The target was a UTRA domain-containing protein from an unclassified Streptosporangium.

Target sequence: MSKILAYRDRIQMAGHTAELVTSSCDTVPSPPAAAEALGLPARSPVWQVTRIFSVDDVRAAYMRDYVPLKIGANEIDPSPMLGIDTDLFMFLDRVVLRPAAQVITDLEAVLASDQGADALRVPVGYPLARTLQTVFGHGDVPLVYGVALHRTDIVRIRITR

Starting minibinder sequence: GMSFEEVIAQMMLFDALPAAEAGKGPVKIEISIKANKEAAKELAKLIKKVIKKAFKNSDNVELDITERD

A model of the two together, with the target as the first chain:
């Protein structure tokens, strides 16, 4: 329980307010990138957890996390991730029962497509930071593949003269 | 405290950052940044700052950041 509050507490201690604007969880056929990252056959059913966060009333992050339906003998219930107080670490540690051991992230400056623009309330073509993340447990077991878009002035400032 | 941009950087990286703070063994963090040269340098600097704050006085993090074209 302390880890859930630690995520929100860290943001509040920094003088900011975080809100979970939208959250949903669906079983979907895995996108190709997620199936590859998770070591699953193409189009295997996976959980798609979608979350939109605001920080200080700015829609700051649009996250889609792909979680296997089953890891080992453990059938995964992703519903704890739908609350703002649940961080990914607590979910992996306490629900998946596999603490994170390695995180590989590809961060790229991109331009907002229709879906990202709508989610973050920015114009199409607005500069965003995209992360593609794979989280591994011990023994190189892939646990989560995440695709996220973030608003940050760093990628925007360098465009304007 | 964290600046607004530091909060965003933490969200960009992962929710799982506190795991290494709990002493649950080392967490390997590999980040590849593809952006224009100035933005990539600023992102790398901010990420290092955020991770250093989160893992201060800890041997539980191995960090590797690369900037690519």

All structures and binding outcomes described here came from computer prediction, and none was measured.

## Mutant 1: helix and loop

L13N with K24Y produced a large predicted loss. In the starting design, our first template, binder Leu13 grazed target Gln133, while binder Lys24 formed a salt bridge with target Asp93. Tyrosine cannot supply that positive charge, but the mutant could not be placed reliably on the target, so the cause remained uncertain.

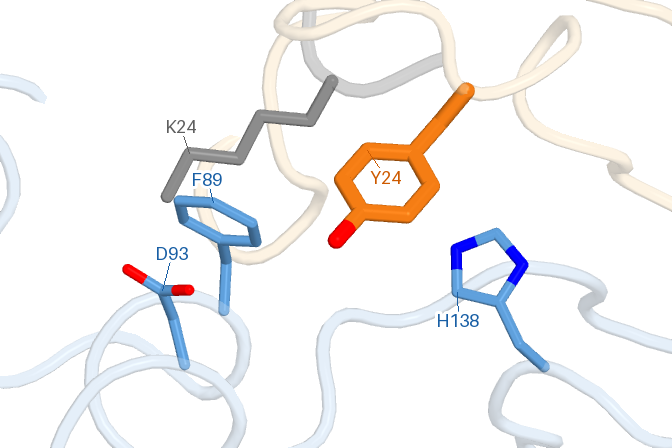
K24Y laid onto the earlier pose near target Phe89, Asp93 and His138, with the old side chain gray, the new one orange and target residues blue. In every panel, a dashed line is a polar contact in that particular model; the text goes by what most predictions agree on, which may be fewer bonds.

## Mutant 2: both helices

A22M and L43N together were predicted to be harmful. In the binder's second helix, Leu43 had rested against target Ile154; the polar asparagine hydrogen-bonded to target Thr152 instead. Binder position 22 traded a slight touch of target Lys3 for one of Asp93. The binder also moved, and its Met2 lost hold of target Ala14 and His16. The new hydrogen bond apparently did not cover these costs.

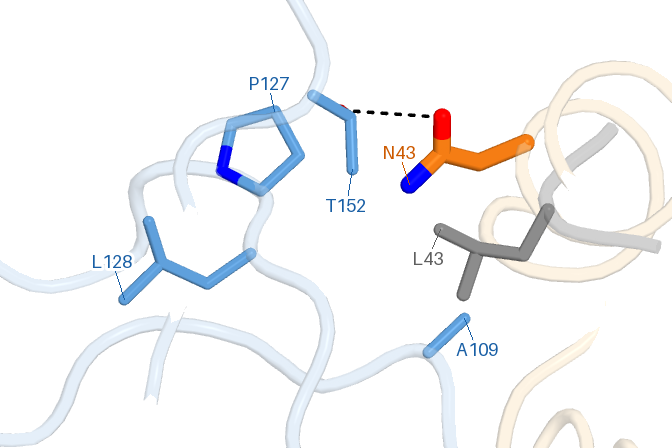
L43N near target Ala109, Pro127, Leu128 and Thr152, with the old binder laid onto the new pose.

## Mutant 3: two loops

For M2F with A35K, the prediction was a large loss. Binder Met2 had contacted target Ala14 and His16, and binder Ala35, just past the first strand, had brushed target Ala109. Both replacements added bulk, but no trustworthy binding arrangement emerged to show which mattered.

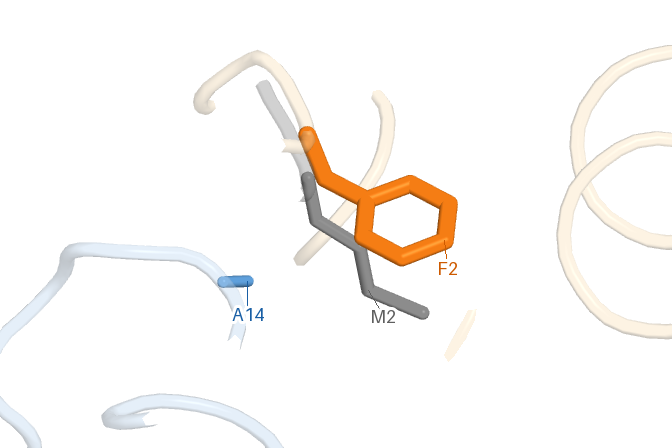
M2F beside target Ala14.

## Mutant 4: the first helix

A9I with L13M gave a predicted gain and became the template. Binder Ala9 had no consistent partner, whereas isoleucine just reached target Ile154. Binder Met13 kept leucine's light contact with target Gln133 and added one with Thr105, though binder Ala19 lost target Phe89. A better nonpolar fit was plausible, but such faint contacts explained little.

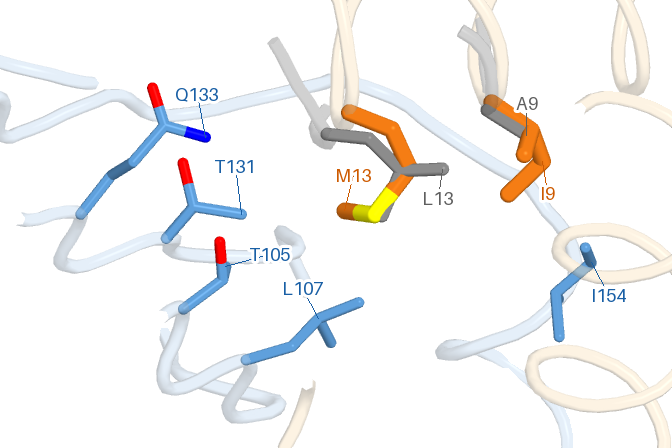
L13M and A9I among target Thr105, Leu107, Thr131, Gln133 and Ile154.

## Mutant 5: helix and strand

P18N and E30K were predicted to be helpful, and both were carried into the new template. In the binder's first helix, Pro18 had leaned on target Phe89. Asparagine kept that contact, reached target Ile4, and hydrogen-bonded to target Arg10, Asp87 and the Leu5 backbone. Its amide can both donate and accept hydrogen bonds, which suited this mixed patch.

On the binder's strand, Lys30 gave up glutamate's contacts with target Gln102 and Ile104 but retained the backbone pairing with Val103 and Thr105. Asn18 therefore looked the likelier contributor, although it was not tested alone.

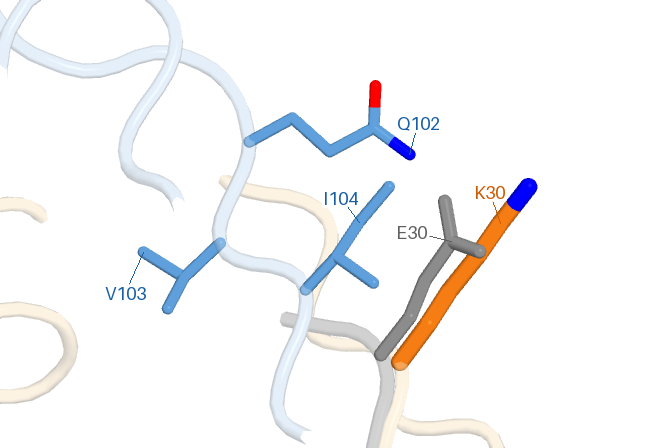
E30K alongside target Gln102, Val103 and Ile104.

## Mutant 6: charge and flexibility

Combining E5K with A22G led to a predicted loss. Binder Glu5 had sat near the similarly charged target Asp153. Lysine removed that mismatch and still contacted target Ile154, but formed no salt bridge. Binder Gly22 lost alanine's slight touch of target Ser2, and glycine may also have loosened the helix.

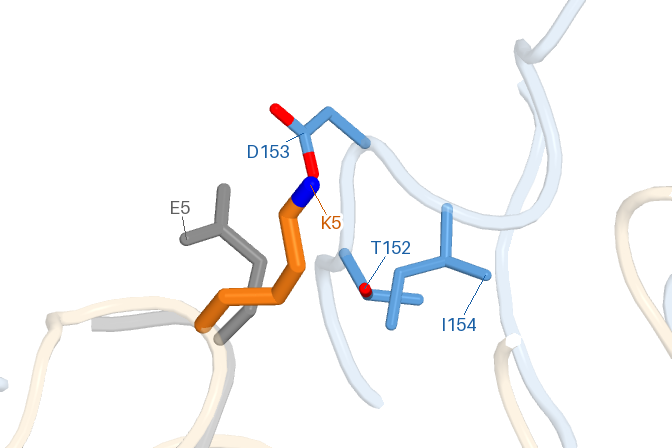
E5K near target Thr152, Asp153 and Ile154.

## Mutant 7: two glutamates

M2E with K30E was predicted to be harmless, and the template stayed. Binder Glu2 reproduced methionine's contacts with target Ala14 and His16, whose hydrogen bonds used the binder backbone. Restoring binder Glu30 recovered the contacts with target Gln102 and Ile104 without net benefit, further suggesting that Asn18 lay behind the earlier gain.

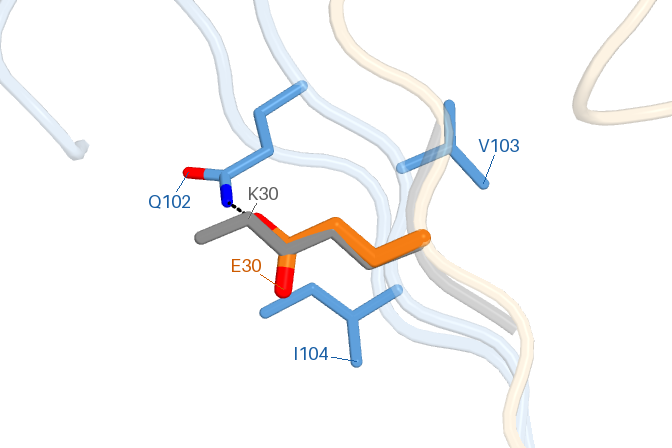
K30E next to target Gln102, Val103 and Ile104.

## Mutant 8: smaller side chains

M2G and I8V left the prediction essentially unchanged and were not kept. Binder Gly2 lost the nonpolar contact with target Ala14 but preserved the backbone hydrogen bonds to Ala14 and His16. Binder Val8 still reached target His150, as isoleucine had. Both positions seemed to tolerate trimming.

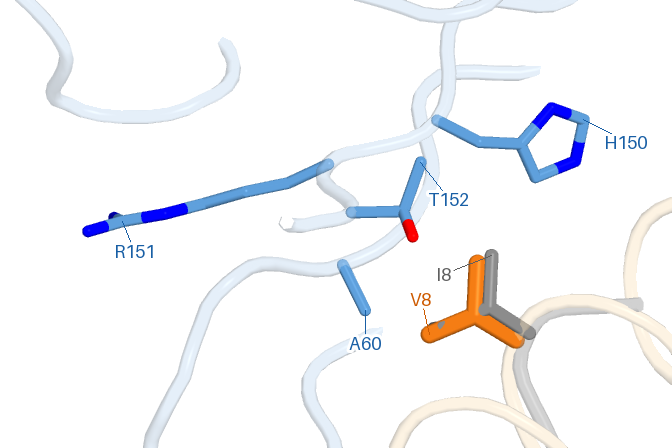
I8V near target Ala60, His150, Arg151 and Thr152.

## Mutant 9: larger rings

A large predicted loss followed F14Y with A35W. Binder Phe14 had nestled among target Leu5, Ala6, Tyr7, Arg10 and Asp87. Tyrosine lost Leu5, reached Met63, and hydrogen-bonded to Asp87 and the Tyr7 backbone. Binder Trp35 spread over target Leu107, Glu108 and Ala109, where alanine had only skimmed Ala109. These richer contacts did not explain the result, though position 35 had again been enlarged in a failing mutant.

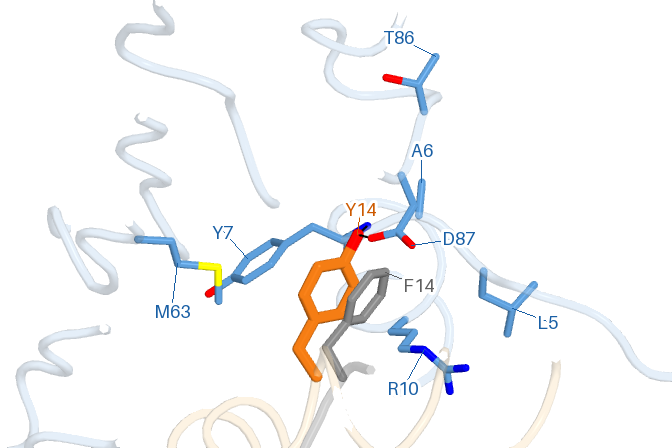
F14Y among target Leu5, Ala6, Tyr7, Arg10, Met63, Thr86 and Asp87.

## Mutant 10: a ring and an acid

F4W with L17E was predicted to be very harmful. Binder Trp4 met the same target residues as phenylalanine, Val55 and Val58. Binder Glu17 kept leucine's contact with target Arg10 and added a salt bridge, while binder Gln10 lost its hydrogen bond to that arginine's backbone. Tolerated mutants had lost that bond too, so the contacts left the size of this drop unexplained.

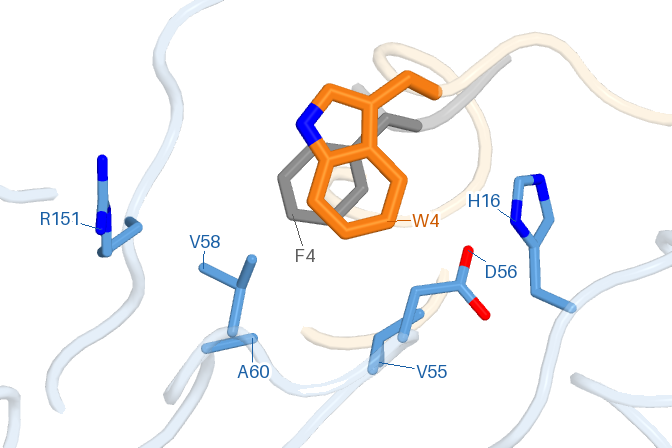
F4W near target His16, Val55, Asp56, Val58, Ala60 and Arg151.

## Mutant 11: branching and a ring

L17I plus I31H brought a predicted loss. Binder Ile17 still lay against target Arg10, and on the binder's strand His31 pressed on target Thr105, which isoleucine had hardly reached. However, binder Phe14 lost target Ala6 and Asp87. Isoleucine suits helices less well than leucine and strands better than histidine, so either mutation might have unsettled the binder.

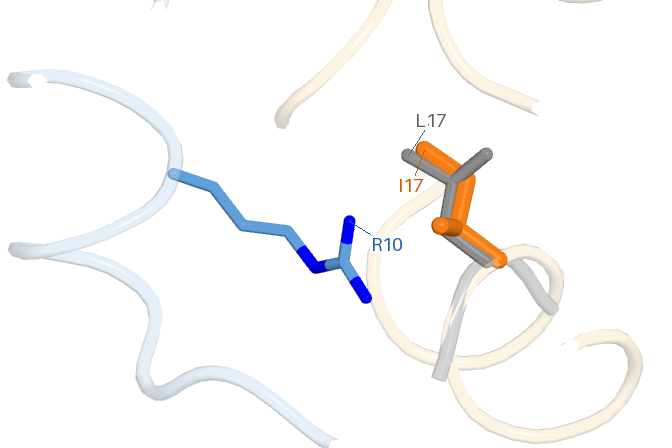
L17I beside target Arg10.

## Mutant 12: lysine and proline

With L17K and K34P, the predicted loss was large. Binder Lys17 placed a positive charge beside target Arg10. Binder Lys34 had paired its backbone with target Leu107 and Ala109 and rested on Glu108; proline, which has no backbone NH, kept only glancing contacts. Charge repulsion and a frayed strand pairing were both plausible causes.

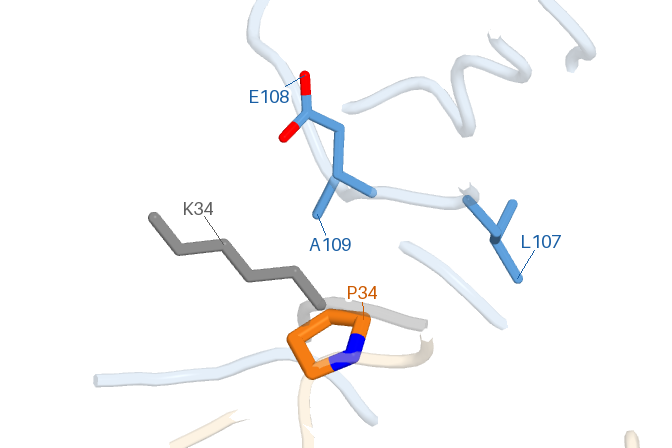
K34P opposite target Leu107, Glu108 and Ala109.

## Mutant 13: modest polar changes

A16S with E42Q made no appreciable predicted difference, so the template stood. Binder Ser16 touched target Val103 more lightly than alanine had, and binder Gln42 eased away from glutamate's contact with target Ile154. Neither contact appeared essential.

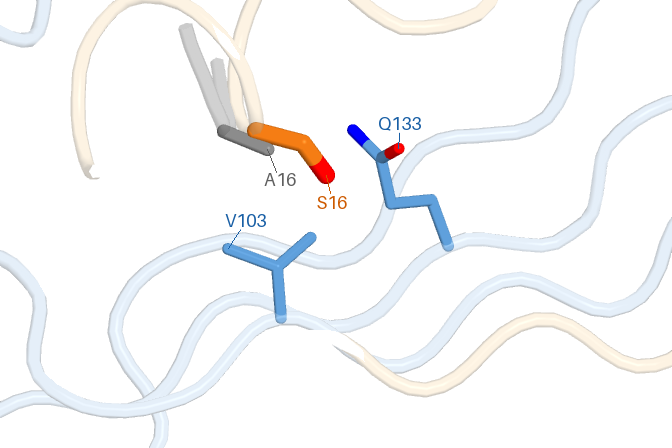
A16S near target Val103 and Gln133.

## Mutant 14: removing two charges

E5V and K24W were jointly predicted to be harmful. Binder Val5 escaped glutamate's proximity to target Asp153 but lost target Ile154 and found no lasting partner. Binder Trp24 simply took over lysine's contact with target Pro99. Elsewhere, binder Asp15 lost its hydrogen bond to target Gln133. Relieving a charge mismatch had again failed to yield a gain.

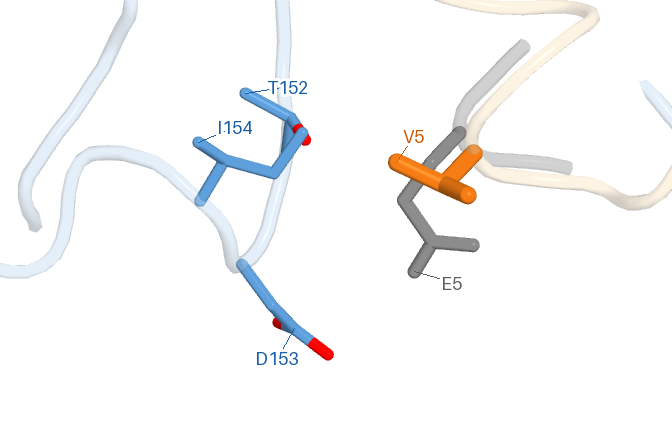
E5V near target Thr152, Asp153 and Ile154.

## Mutant 15: aliphatic replacements

The pair E5L and F14I registered a predicted loss. Binder Leu5 lay against target Thr152 and Ile157 in place of Ile154. Binder Ile14 retained target Tyr7 and Arg10 but lost Leu5, Ala6 and Asp87, suggesting that it could not cover the surface spanned by phenylalanine's flat ring.

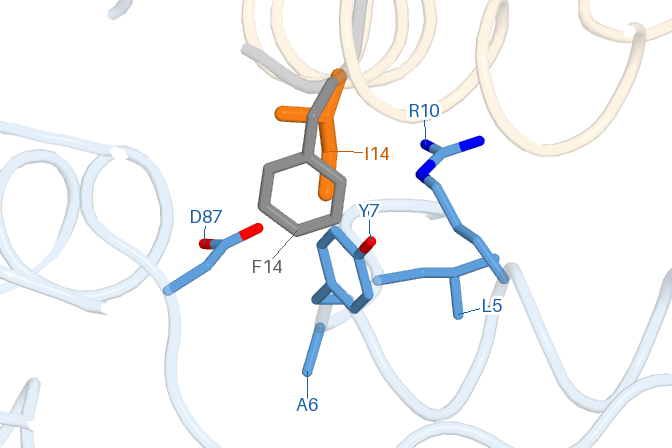
F14I among target Leu5, Ala6, Tyr7, Arg10 and Asp87.

## Mutant 16: loop side chains

K24H with N36E was predicted to be harmless but was not adopted. Binder His24 contacted target Pro99 as lysine had, and binder Glu36 gave up only asparagine's faint touch of target Arg158. In this template, position 24 seemed not to need lysine.

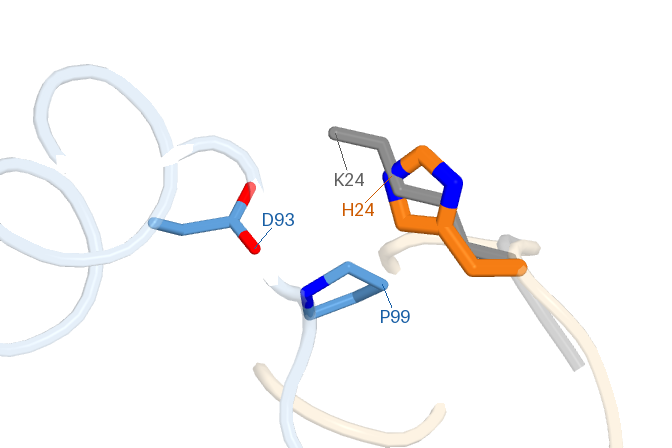
K24H near target Asp93 and Pro99.

## Mutant 17: aromatic replacements

M12F with I31Y resulted in a predicted loss. Binder Phe12 kept methionine's contacts with target Leu107, Thr131 and His150 and added Ala129. Binder Tyr31 met target Thr105 more fully than isoleucine had. The contacts offered no clear explanation, but both rings tried at position 31 had now accompanied losses.

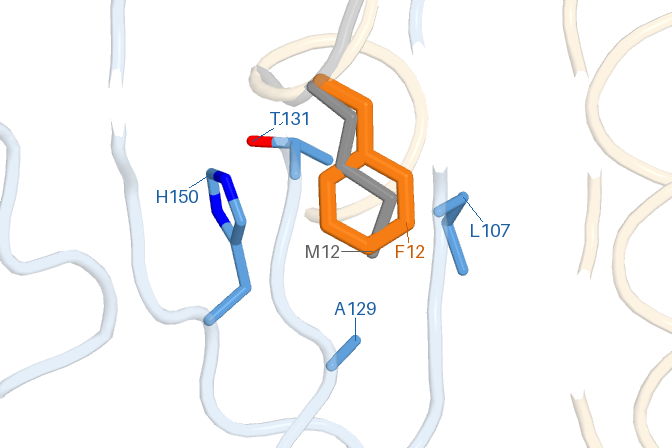
M12F among target Leu107, Ala129, Thr131 and His150.

## Mutant 18: the strand's end

K34R and A35P were predicted to be strongly harmful. Binder Arg34 gained a salt bridge with target Asp106 but lost lysine's backbone pairing with target Ala109, and binder Pro35 no longer touched that residue. As with K34P, disrupting this end of the strand probably mattered.

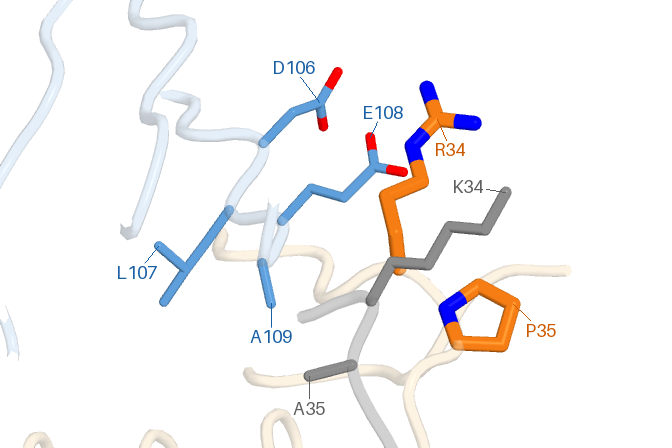
K34R and A35P beside target Asp106, Leu107, Glu108 and Ala109.

## Mutant 19: an amide and an amine

E5Q with L46K came out as a predicted loss. Binder Gln5 left target Ile154 for Val155 and Ile157, hydrogen-bonding to the Val155 backbone. In the binder's second helix, Leu46 had also covered Ile154, but lysine made no stable contact. The binder moved, and its Met2 lost target Ala14 and His16. This echoed L43N, suggesting that the leucines helped seat the binder.

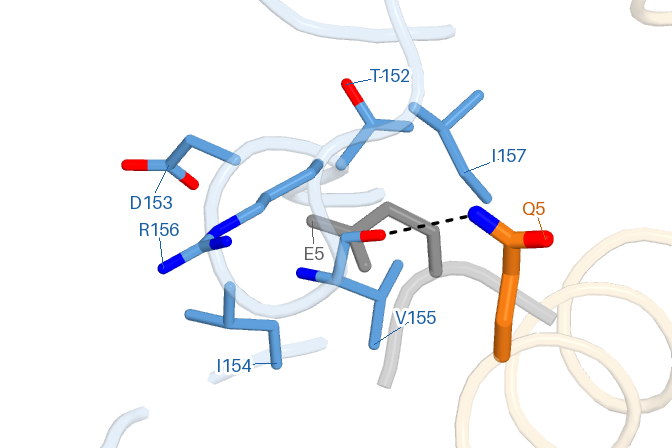
E5Q near target Thr152, Asp153, Ile154, Val155, Arg156 and Ile157.

## The resulting design

Mutant 5 was the best overall, carrying A9I, L13M, P18N and E30K. It showed a large predicted gain over the start, with a confidently modelled interface.

Final sequence: GMSFEEVIIQMMMFDALNAAEAGKGPVKIKISIKANKEAAKELAKLIKKVIKKAFKNSDNVELDITERD

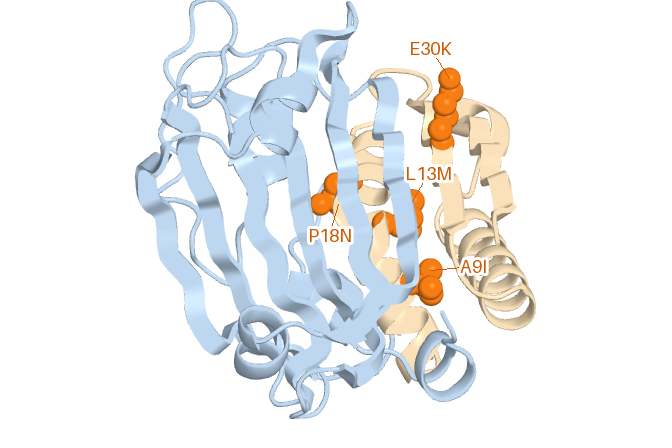
The final complex, with the target pale blue, the binder pale orange and side chains that differ from the start as orange spheres.

## What the target wanted

The predictions favored a binder strand whose residues 28, 30, 32 and 34 paired through the backbone with the target stretch from Ala101 to Ala109. Preserving that pairing seemed more important than the charge at position 30.

Along the binder's first helix, they favored nonpolar side chains: Phe4, Val7 and Met11 around target Val55, Met12 against target Leu107, Thr131 and His150, and Phe14 and Leu17 beside target Arg10. Ile9 and Met13 helped as a pair. Binder position 18 appeared to suit a small amide able to bond with target Arg10 and Asp87. In the second helix, Leu43 and Leu46 provided nonpolar cover for target Ile154.

The predictions disfavored polar replacements for those two leucines, proline at binder positions 34 or 35, bulk at 35 and rings at 31. Every replacement of binder Glu5 or Leu17 also accompanied a loss. Because mutations came in pairs, each warning remained an inference, but extra contacts, even salt bridges, were no guarantee of better predicted binding.